User: The target is small ribosomal subunit protein bS20 from Calditrichota.

Target sequence: MAHHQSALKRIRTSEKKRQVNRQNKSKLHTLTKAVRIAESKEDGQNALNRIIPFLDKLASNNVIHKNKASNQKSRLTKHVNQLS

Starting antibody Fv, numbered sequentially along each chain: VH: QVQLQESGPGLVAPSQSLSITCTVSGFSLTIYDVNWVRQPPGKGLEWLGMIRSSGSTNYNSALKSRLSISKDNSKSQVFLKMNSLHTDDTARYYCARLVIGIMEYWGQGTTLTVSS VL: DIVLTQSPASLSASVGETVTITCRASGNIDDELAWYQQKQGKSPQLLVYYADLLGDGVPSRFSGSGSGTQYSLKINSLQPEDFGSYYCQHNDRTRSTFGGGTKLEIK

Backbone model:
Amino acid sequence: MAHHQSALKRIRTSEKKRQVNRQNKSKLHTLTKAVRIAESKEDGQNALNRIIPFLDKLASNNVIHKNKASNQKSRLTKHVNQLS
Amino acid sequence: QVQLQESGPGLVAPSQSLSITCTVSGFSLTIYDVNWVRQPPGKGLEWLGMIRSSGSTNYNSALKSRLSISKDNSKSQVFLKMNSLHTDDTARYYCARLVIGIMEYWGQGTTLTVSS
Amino acid sequence: DIVLTQSPASLSASVGETVTITCRASGNIDDELAWYQQKQGKSPQLLVYYADLLGDGVPSRFSGSGSGTQYSLKINSLQPEDFGSYYCQHNDRTRSTFGGGTKLEIK
């Protein structure tokens, strides 16, 4: 039935969107943790170099609001700047 | 392994002063901030103050006149002092490590009872 | 100073139900909100940070959401070990503030 196939397509599309969202949150957690656990400026800067482009990508794709990306970059950068 | 452990006097009379020590291990006080939080019996969490890696401090505005937070980086110790104790200061006192706005590691807390 | 108003103050639910706890900030906090679980007699444990990121080891049945001044913690398929108290927290680099807490009782 045409409306049955349309319902199946909506289910598959929703499942894919949820999977991508979980992957983005998992990667964001991993990259954020790398900044949080860094205890030298060198390690902290390396972690920033990975997470900042990812936050920018998520914002440009409207996955997160640009203000959230900007605020998180600011907090993470300030943490790294206090490392030696 | 990151650990924080509080130690204090347990029982103190009203009008006396409190001194609680937070001993930390697995991280340096020259890098990480430490916060103090208390919880009266059956009640919620109340933030008391913090000391930054730099040594600068901030306090709960309602308690600021009675609080002092200091540290000894070489001994890995943070100190909470509170003057002019009231029975309302009876609570479990925690120290916690703050990183990027969150307290992921907490001590198990020490109970202070203020009673005559 | 930001004030966090948490609701409900207590709630009861059965194992397998879904519950939602809310935290409202007195001003915009730009997703700088964390959720903690506290079981009786234990220290608080981080559940969620930056409004919607799960902490290490936190089961996926927990999720955070919200923006601006309104935030929520959702617990899907409630388990017996989820009994306890829940607190939201905000930090603005000079101070931390906790919500008043929510006591979750399992029927």

Reply: The structures and binding effects here are all model predictions, so experiments might show something different.

User: Suppose VL leucine 53 goes to tyrosine. In CDR-L2, the leucine rests against target Lys25 and Leu28. What happens to binding?

Reply: Predicted binding decreases sharply. No reliable pose emerges, but the ring may be too bulky for this spot.

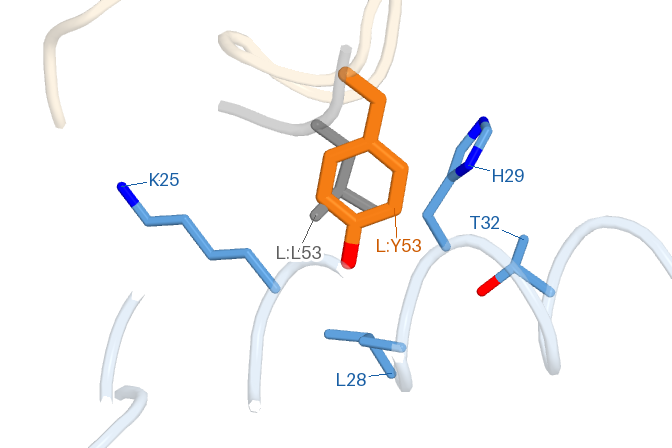
VL leucine 53 to tyrosine, with the old side chain gray, the new one orange, and target Lys25, Leu28, His29 and Thr32 blue. Only one of the repeated predictions is pictured each time, with dashes for its possible hydrogen bonds; a bond that most other predictions lack is treated as absent in the text.

User: Is VL glutamate 32 to serine good or bad news? This CDR-L1 glutamate hydrogen-bonds to target Asn71 and forms a salt bridge with Arg75.

Reply: Bad news: modelled binding suffers badly. The pose is uncertain, plausibly because a short, neutral serine cannot replace the charge pairing.

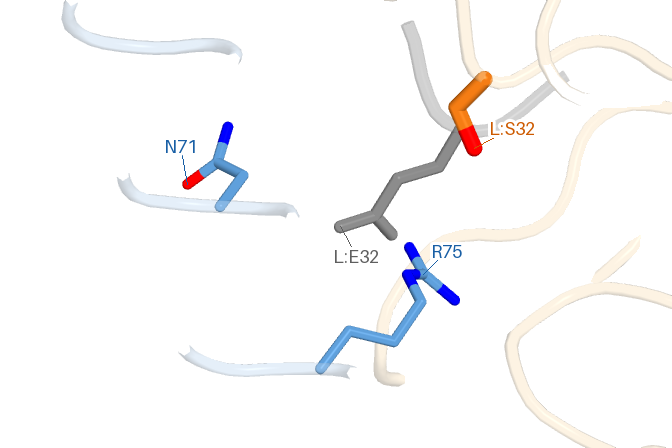
VL glutamate 32 to serine, beside target Asn71 and Arg75.

User: What's the likely effect of VH valine 99 to tyrosine? The valine, in CDR-H3, leans on target Arg36.

Reply: Likely a large loss in predicted binding. The complex has no dependable arrangement; tyrosine may overfill a space that suits valine.

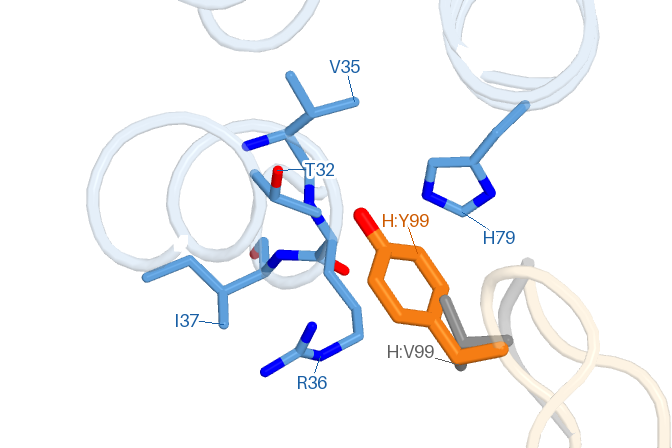
VH valine 99 to tyrosine, overlaid on the earlier pose near target Thr32, Arg36 and His79.

User: What does VL asparagine 91 to tyrosine do to affinity? This CDR-L3 residue has a backbone hydrogen bond with target Arg75.

Reply: It lowers predicted affinity greatly. No trustworthy pose shows why, though a large ring could displace the loop making that bond.

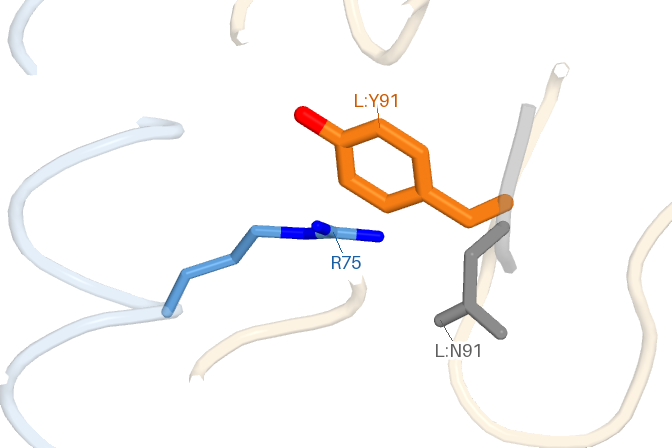
VL asparagine 91 to tyrosine, overlaid on the earlier pose near target Arg75.

User: Does VL arginine 93 to glutamine leave affinity intact? The CDR-L3 arginine lies against target Arg75 and Lys78, both also positive.

Reply: No, computed affinity drops steeply, and the docking becomes uncertain. Relieving repulsion sounds helpful, but the long arginine's packing may matter more.

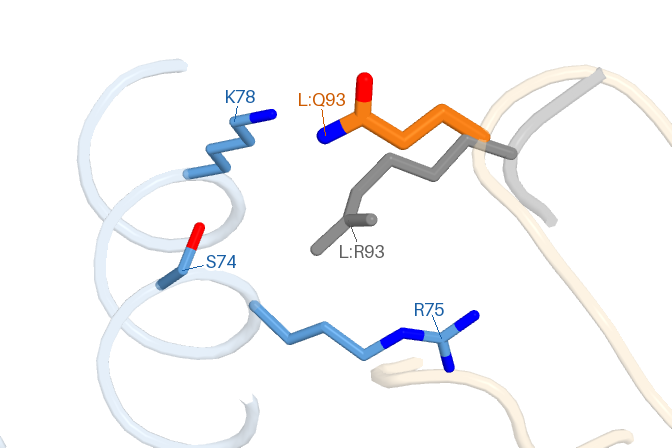
VL arginine 93 to glutamine, overlaid on the earlier pose near target Ser74, Arg75 and Lys78.

User: Take VH glycine 101 to alanine with VL leucine 53 to proline. The CDR-H3 glycine grazes target Arg75, and the leucine meets Lys25 and Leu28. What happens?

Reply: Predicted binding decreases greatly, with no settled pose. Proline could distort CDR-L2, or alanine could restrict CDR-H3; this variant cannot separate them.

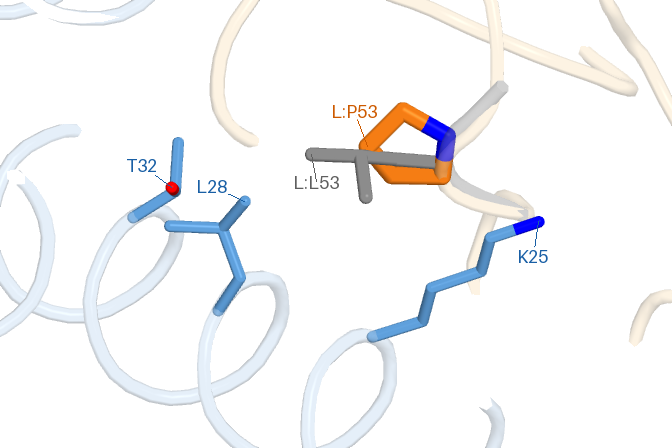
VL leucine 53 to proline, overlaid on the earlier pose near target Lys25, Leu28 and Thr32.

User: Is VH tyrosine 32 to threonine with VL glutamate 32 to lysine good or bad news? The CDR-H1 tyrosine touches target Glu39 and His79; the glutamate engages Asn71 and Arg75.

Reply: Bad news: expected binding suffers heavily, and the placement is unreliable. Lysine probably repels target Arg75, though losing the tyrosine may contribute.

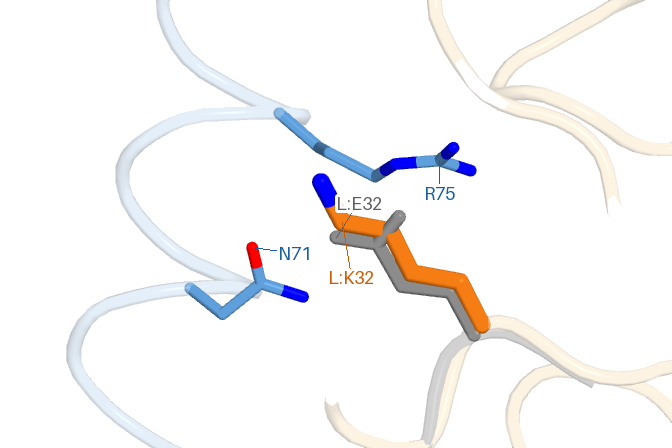
VL glutamate 32 to lysine, overlaid on the earlier pose near target Asn71 and Arg75.

User: What's the likely effect of VH isoleucine 102 to valine with VL leucine 53 to methionine? The CDR-H3 isoleucine skims target Arg36; the leucine contacts Lys25 and Leu28.

Reply: Likely a gain in predicted binding, so this variant replaces the start as the running best. VH Val102 settles against target Arg36, and VL Met53 against Leu28 and Thr32. Elsewhere, hydrogen bonds appear to target Arg36, Asn71 and Arg75, while one to Gln82 and some packing on Lys68 and Leu76 disappear. Flexible methionine may fit where tyrosine and proline seemingly cannot, but neither swap earns sole credit.

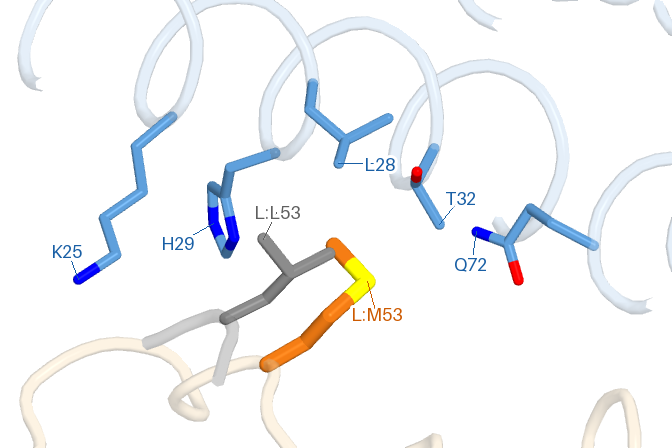
VL leucine 53 to methionine, among target Lys25, Leu28, His29 and Thr32.

User: What does VL tyrosine 49 to phenylalanine do to affinity? In the running best, this framework residue only brushes target His29, Thr32 and Arg36.

Reply: It lowers modelled affinity sharply, leaving no convincing pose. Only a hydroxyl is removed, and those faint contacts don't explain the loss.

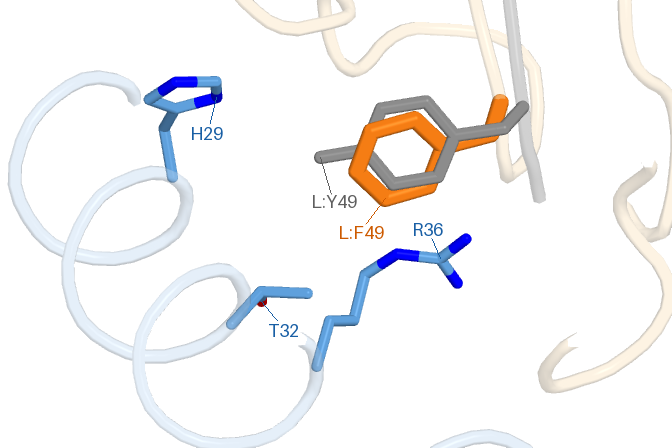
VL tyrosine 49 to phenylalanine, near target His29, Thr32 and Arg36.

User: Does VH tyrosine 32 to arginine leave affinity intact? The tyrosine now touches and hydrogen-bonds to target Glu39.

Reply: No, predicted affinity actually increases, and the swap joins the running best. VH Arg32 hydrogen-bonds to the backbone of target Arg36 and Ile37. These end a helix, where exposed carbonyls probably welcome a positive hydrogen-bond donor.

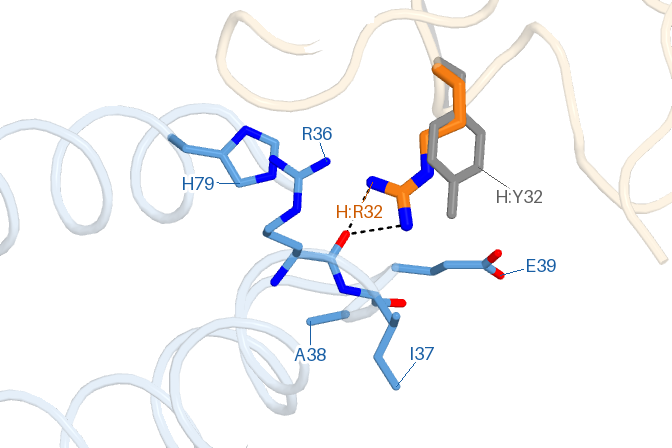
VH tyrosine 32 to arginine, beside target Arg36, Ile37 and Glu39.

User: Consider VL aspartate 31 to glutamate with VL aspartate 56 to tryptophan. The first pairs with target Lys68 and hydrogen-bonds to Asn71; the second pairs with Lys33. What happens?

Reply: Computed binding decreases greatly. VL Glu31 keeps the bond to target Asn71 and VL Trp56 reaches His29, but both salt bridges vanish, as does VL Arg93's packing against Lys78. Losing the charge pairs is the likely cost.

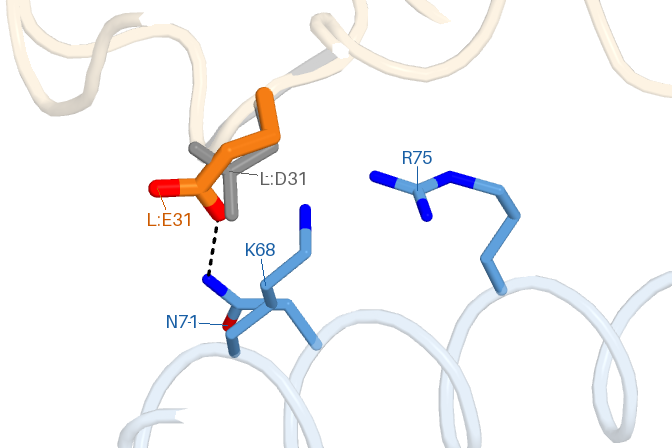
VL aspartate 31 to glutamate, near target Lys68, Asn71 and Arg75.

User: Is VH isoleucine 31 to proline good or bad news? This CDR-H1 isoleucine sits against target Glu39.

Reply: Bad news: predicted binding suffers severely. Proline scarcely reaches target Glu39 and Leu83. VL Tyr49 gains contact with His29, but hydrogen bonds from VL Asp30 to Arg75 and VL Tyr50 to Arg36 break. Proline may reshape its loop and shift the whole Fv.

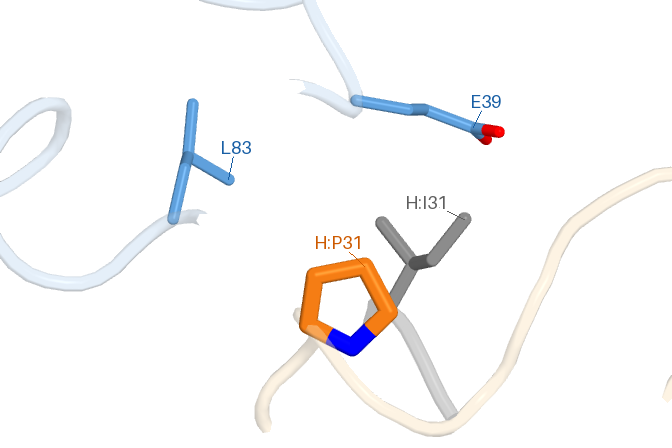
VH isoleucine 31 to proline, near target Glu39 and Leu83.

User: What's the likely effect of VH glutamate 104 to isoleucine? This CDR-H3 glutamate forms a salt bridge with target Arg36.

Reply: Likely a large loss in modelled binding. The pose becomes doubtful, presumably because isoleucine gives that arginine no countercharge.

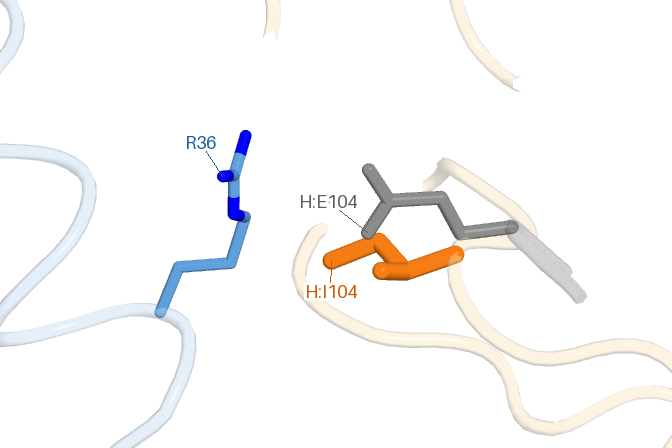
VH glutamate 104 to isoleucine, beside target Arg36.

User: What do VL aspartate 30 to asparagine and VL glutamate 32 to aspartate do to affinity? In CDR-L1, the first touches target Asn71 and has backbone hydrogen bonds with Asn71 and Arg75. The second lies along Arg75 in a salt bridge.

Reply: They raise predicted affinity, and both enter the running best. VL Asn30 keeps the same contacts, while VL Asp32 keeps the salt bridge without the packing. VL Arg93's charge also no longer sits close to target Lys78. A shorter acid and less repulsion may help, but neither swap is isolated.

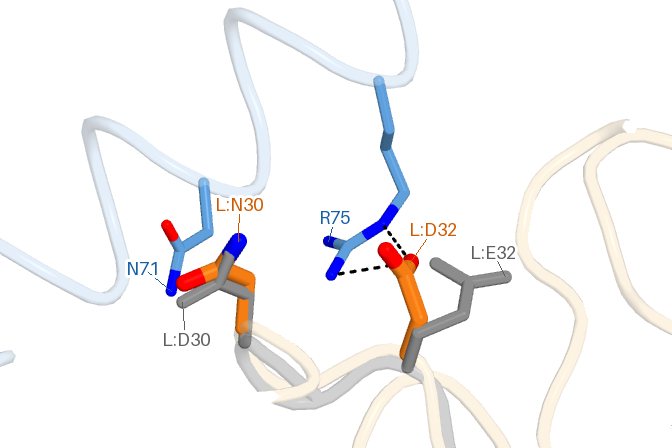
VL aspartate 30 to asparagine and glutamate 32 to aspartate, beside target Asn71 and Arg75.

User: Does VH glutamate 104 to aspartate with VL alanine 51 to glycine leave affinity intact? The glutamate pairs with target Arg36; the CDR-L2 alanine grazes Lys68.

Reply: Yes, expected affinity is about the same, and the running best stands. VH Asp104 keeps the salt bridge, suggesting charge matters more than length here. VL Gly51 has no lasting contact, VL Gly66 gains a backbone hydrogen bond with target Lys68, and VH Val102 loses its packing against Arg36.

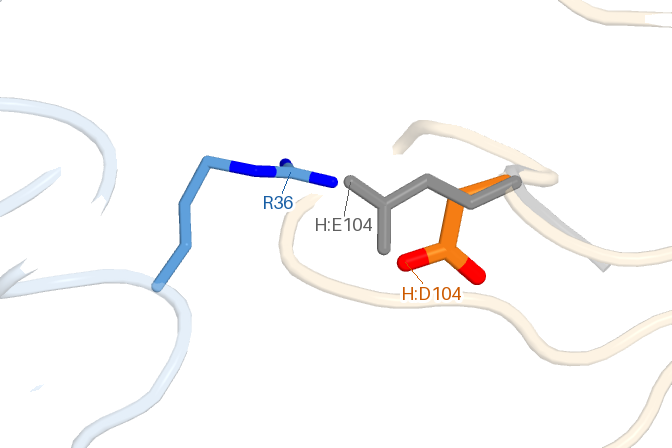
VH glutamate 104 to aspartate, beside target Arg36.

User: Take VH aspartate 33 to asparagine with VH isoleucine 100 to serine. The CDR-H1 aspartate has no consistent target contact; the CDR-H3 isoleucine nestles against target Arg36, Arg75 and His79. What happens?

Reply: Predicted binding roughly stays put, so neither swap is kept. VH Asn33 remains uninvolved, VH Ser100 touches only target His79, and VL Arg93 loses a hydrogen bond to Gln82. New packing of VL Tyr50 against Arg36 may compensate.

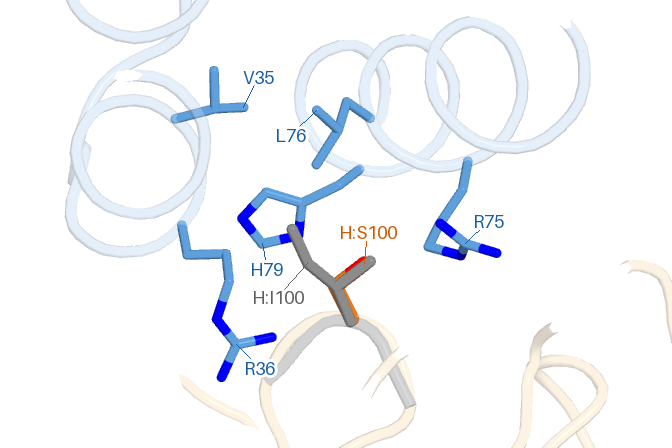
VH isoleucine 100 to serine, among target Arg36, Arg75 and His79.

User: Is VL asparagine 30 to serine with VL aspartate 56 to alanine good or bad news? The asparagine engages target Asn71 and Arg75; the aspartate pairs with Lys33.

Reply: Bad news: computed binding suffers greatly. VL Ser30 retains only the backbone bond with target Arg75, and VL Ala56 has no stable contact. Both variants lacking the Lys33 salt bridge fare poorly, which suggests it matters, though each carries another swap.

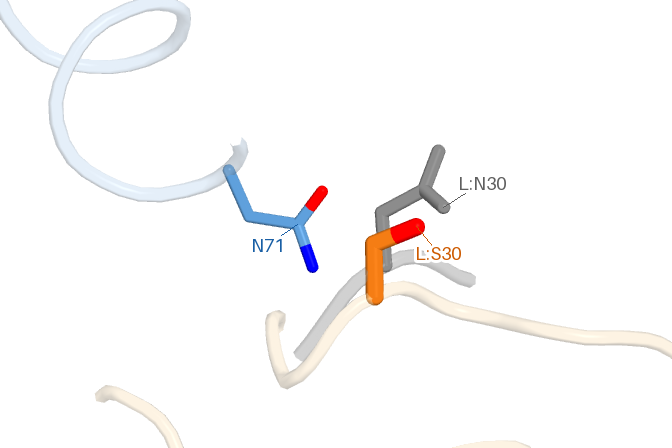
VL asparagine 30 to serine, beside target Asn71.

User: What's the likely effect of VH isoleucine 100 to phenylalanine? The isoleucine still meets target Arg36, Arg75 and His79.

Reply: Likely a large loss in predicted binding. The ring keeps those contacts and adds target Leu76, and VL Asp32 gains packing against Arg75. However, target Arg36 loses its hydrogen bonds with VH Arg32 and VH Val99 and its packing with VH Val102. Since serine seems tolerated, excess bulk probably pushes these neighbours away.

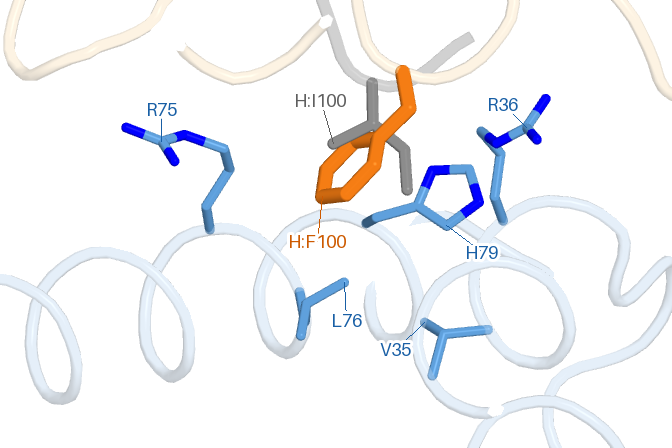
VH isoleucine 100 to phenylalanine, among target Arg36, Arg75, Leu76 and His79.

User: Which design is best overall?

Reply: The one carrying VH Arg32 and Val102 with VL Asn30, Asp32 and Met53, which is predicted to bind far better than the start.

Its sequence: VH: QVQLQESGPGLVAPSQSLSITCTVSGFSLTIRDVNWVRQPPGKGLEWLGMIRSSGSTNYNSALKSRLSISKDNSKSQVFLKMNSLHTDDTARYYCARLVIGVMEYWGQGTTLTVSS VL: DIVLTQSPASLSASVGETVTITCRASGNINDDLAWYQQKQGKSPQLLVYYADMLGDGVPSRFSGSGSGTQYSLKINSLQPEDFGSYYCQHNDRTRSTFGGGTKLEIK

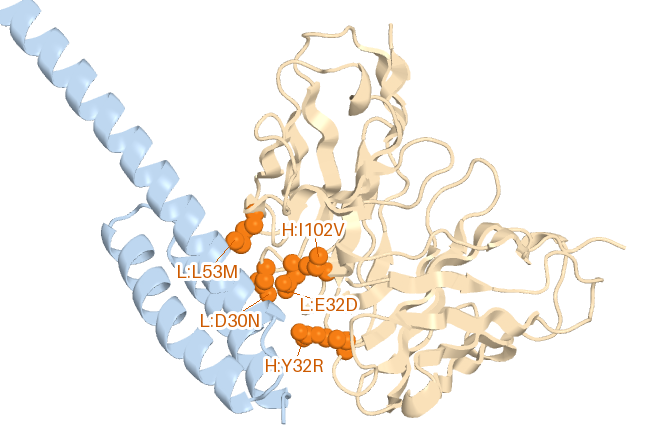
The final complex, with the target pale blue, the binder pale orange and side chains that differ from the start as orange spheres.

User: What does this target want from a binder?

Reply: The predictions favor acids facing its positive helices: VH 104 for target Arg36, VL 32 for Arg75, VL 31 and 52 for Lys68, and VL 56 for Lys33. Either acid appears workable at VH 104 and VL 32, while aspartate looks safer at VL 31.

They also favor arginine at VH 32 for the target backbone at Arg36 and Ile37, and modest side chains at VH 99, 100 and 102 around Arg36. Flexible methionine at VL 53 suits target Leu28, His29 and Thr32, and asparagine at VL 30 suits Asn71, though each arrives with a partner swap. VL Tyr49, Asn91 and Arg93 are worth keeping.

The predictions argue against removing or reversing the paired charges, putting proline at VH 31 or possibly VL 53, and placing aromatic rings at VH 99, VH 100, VL 53 or VL 91.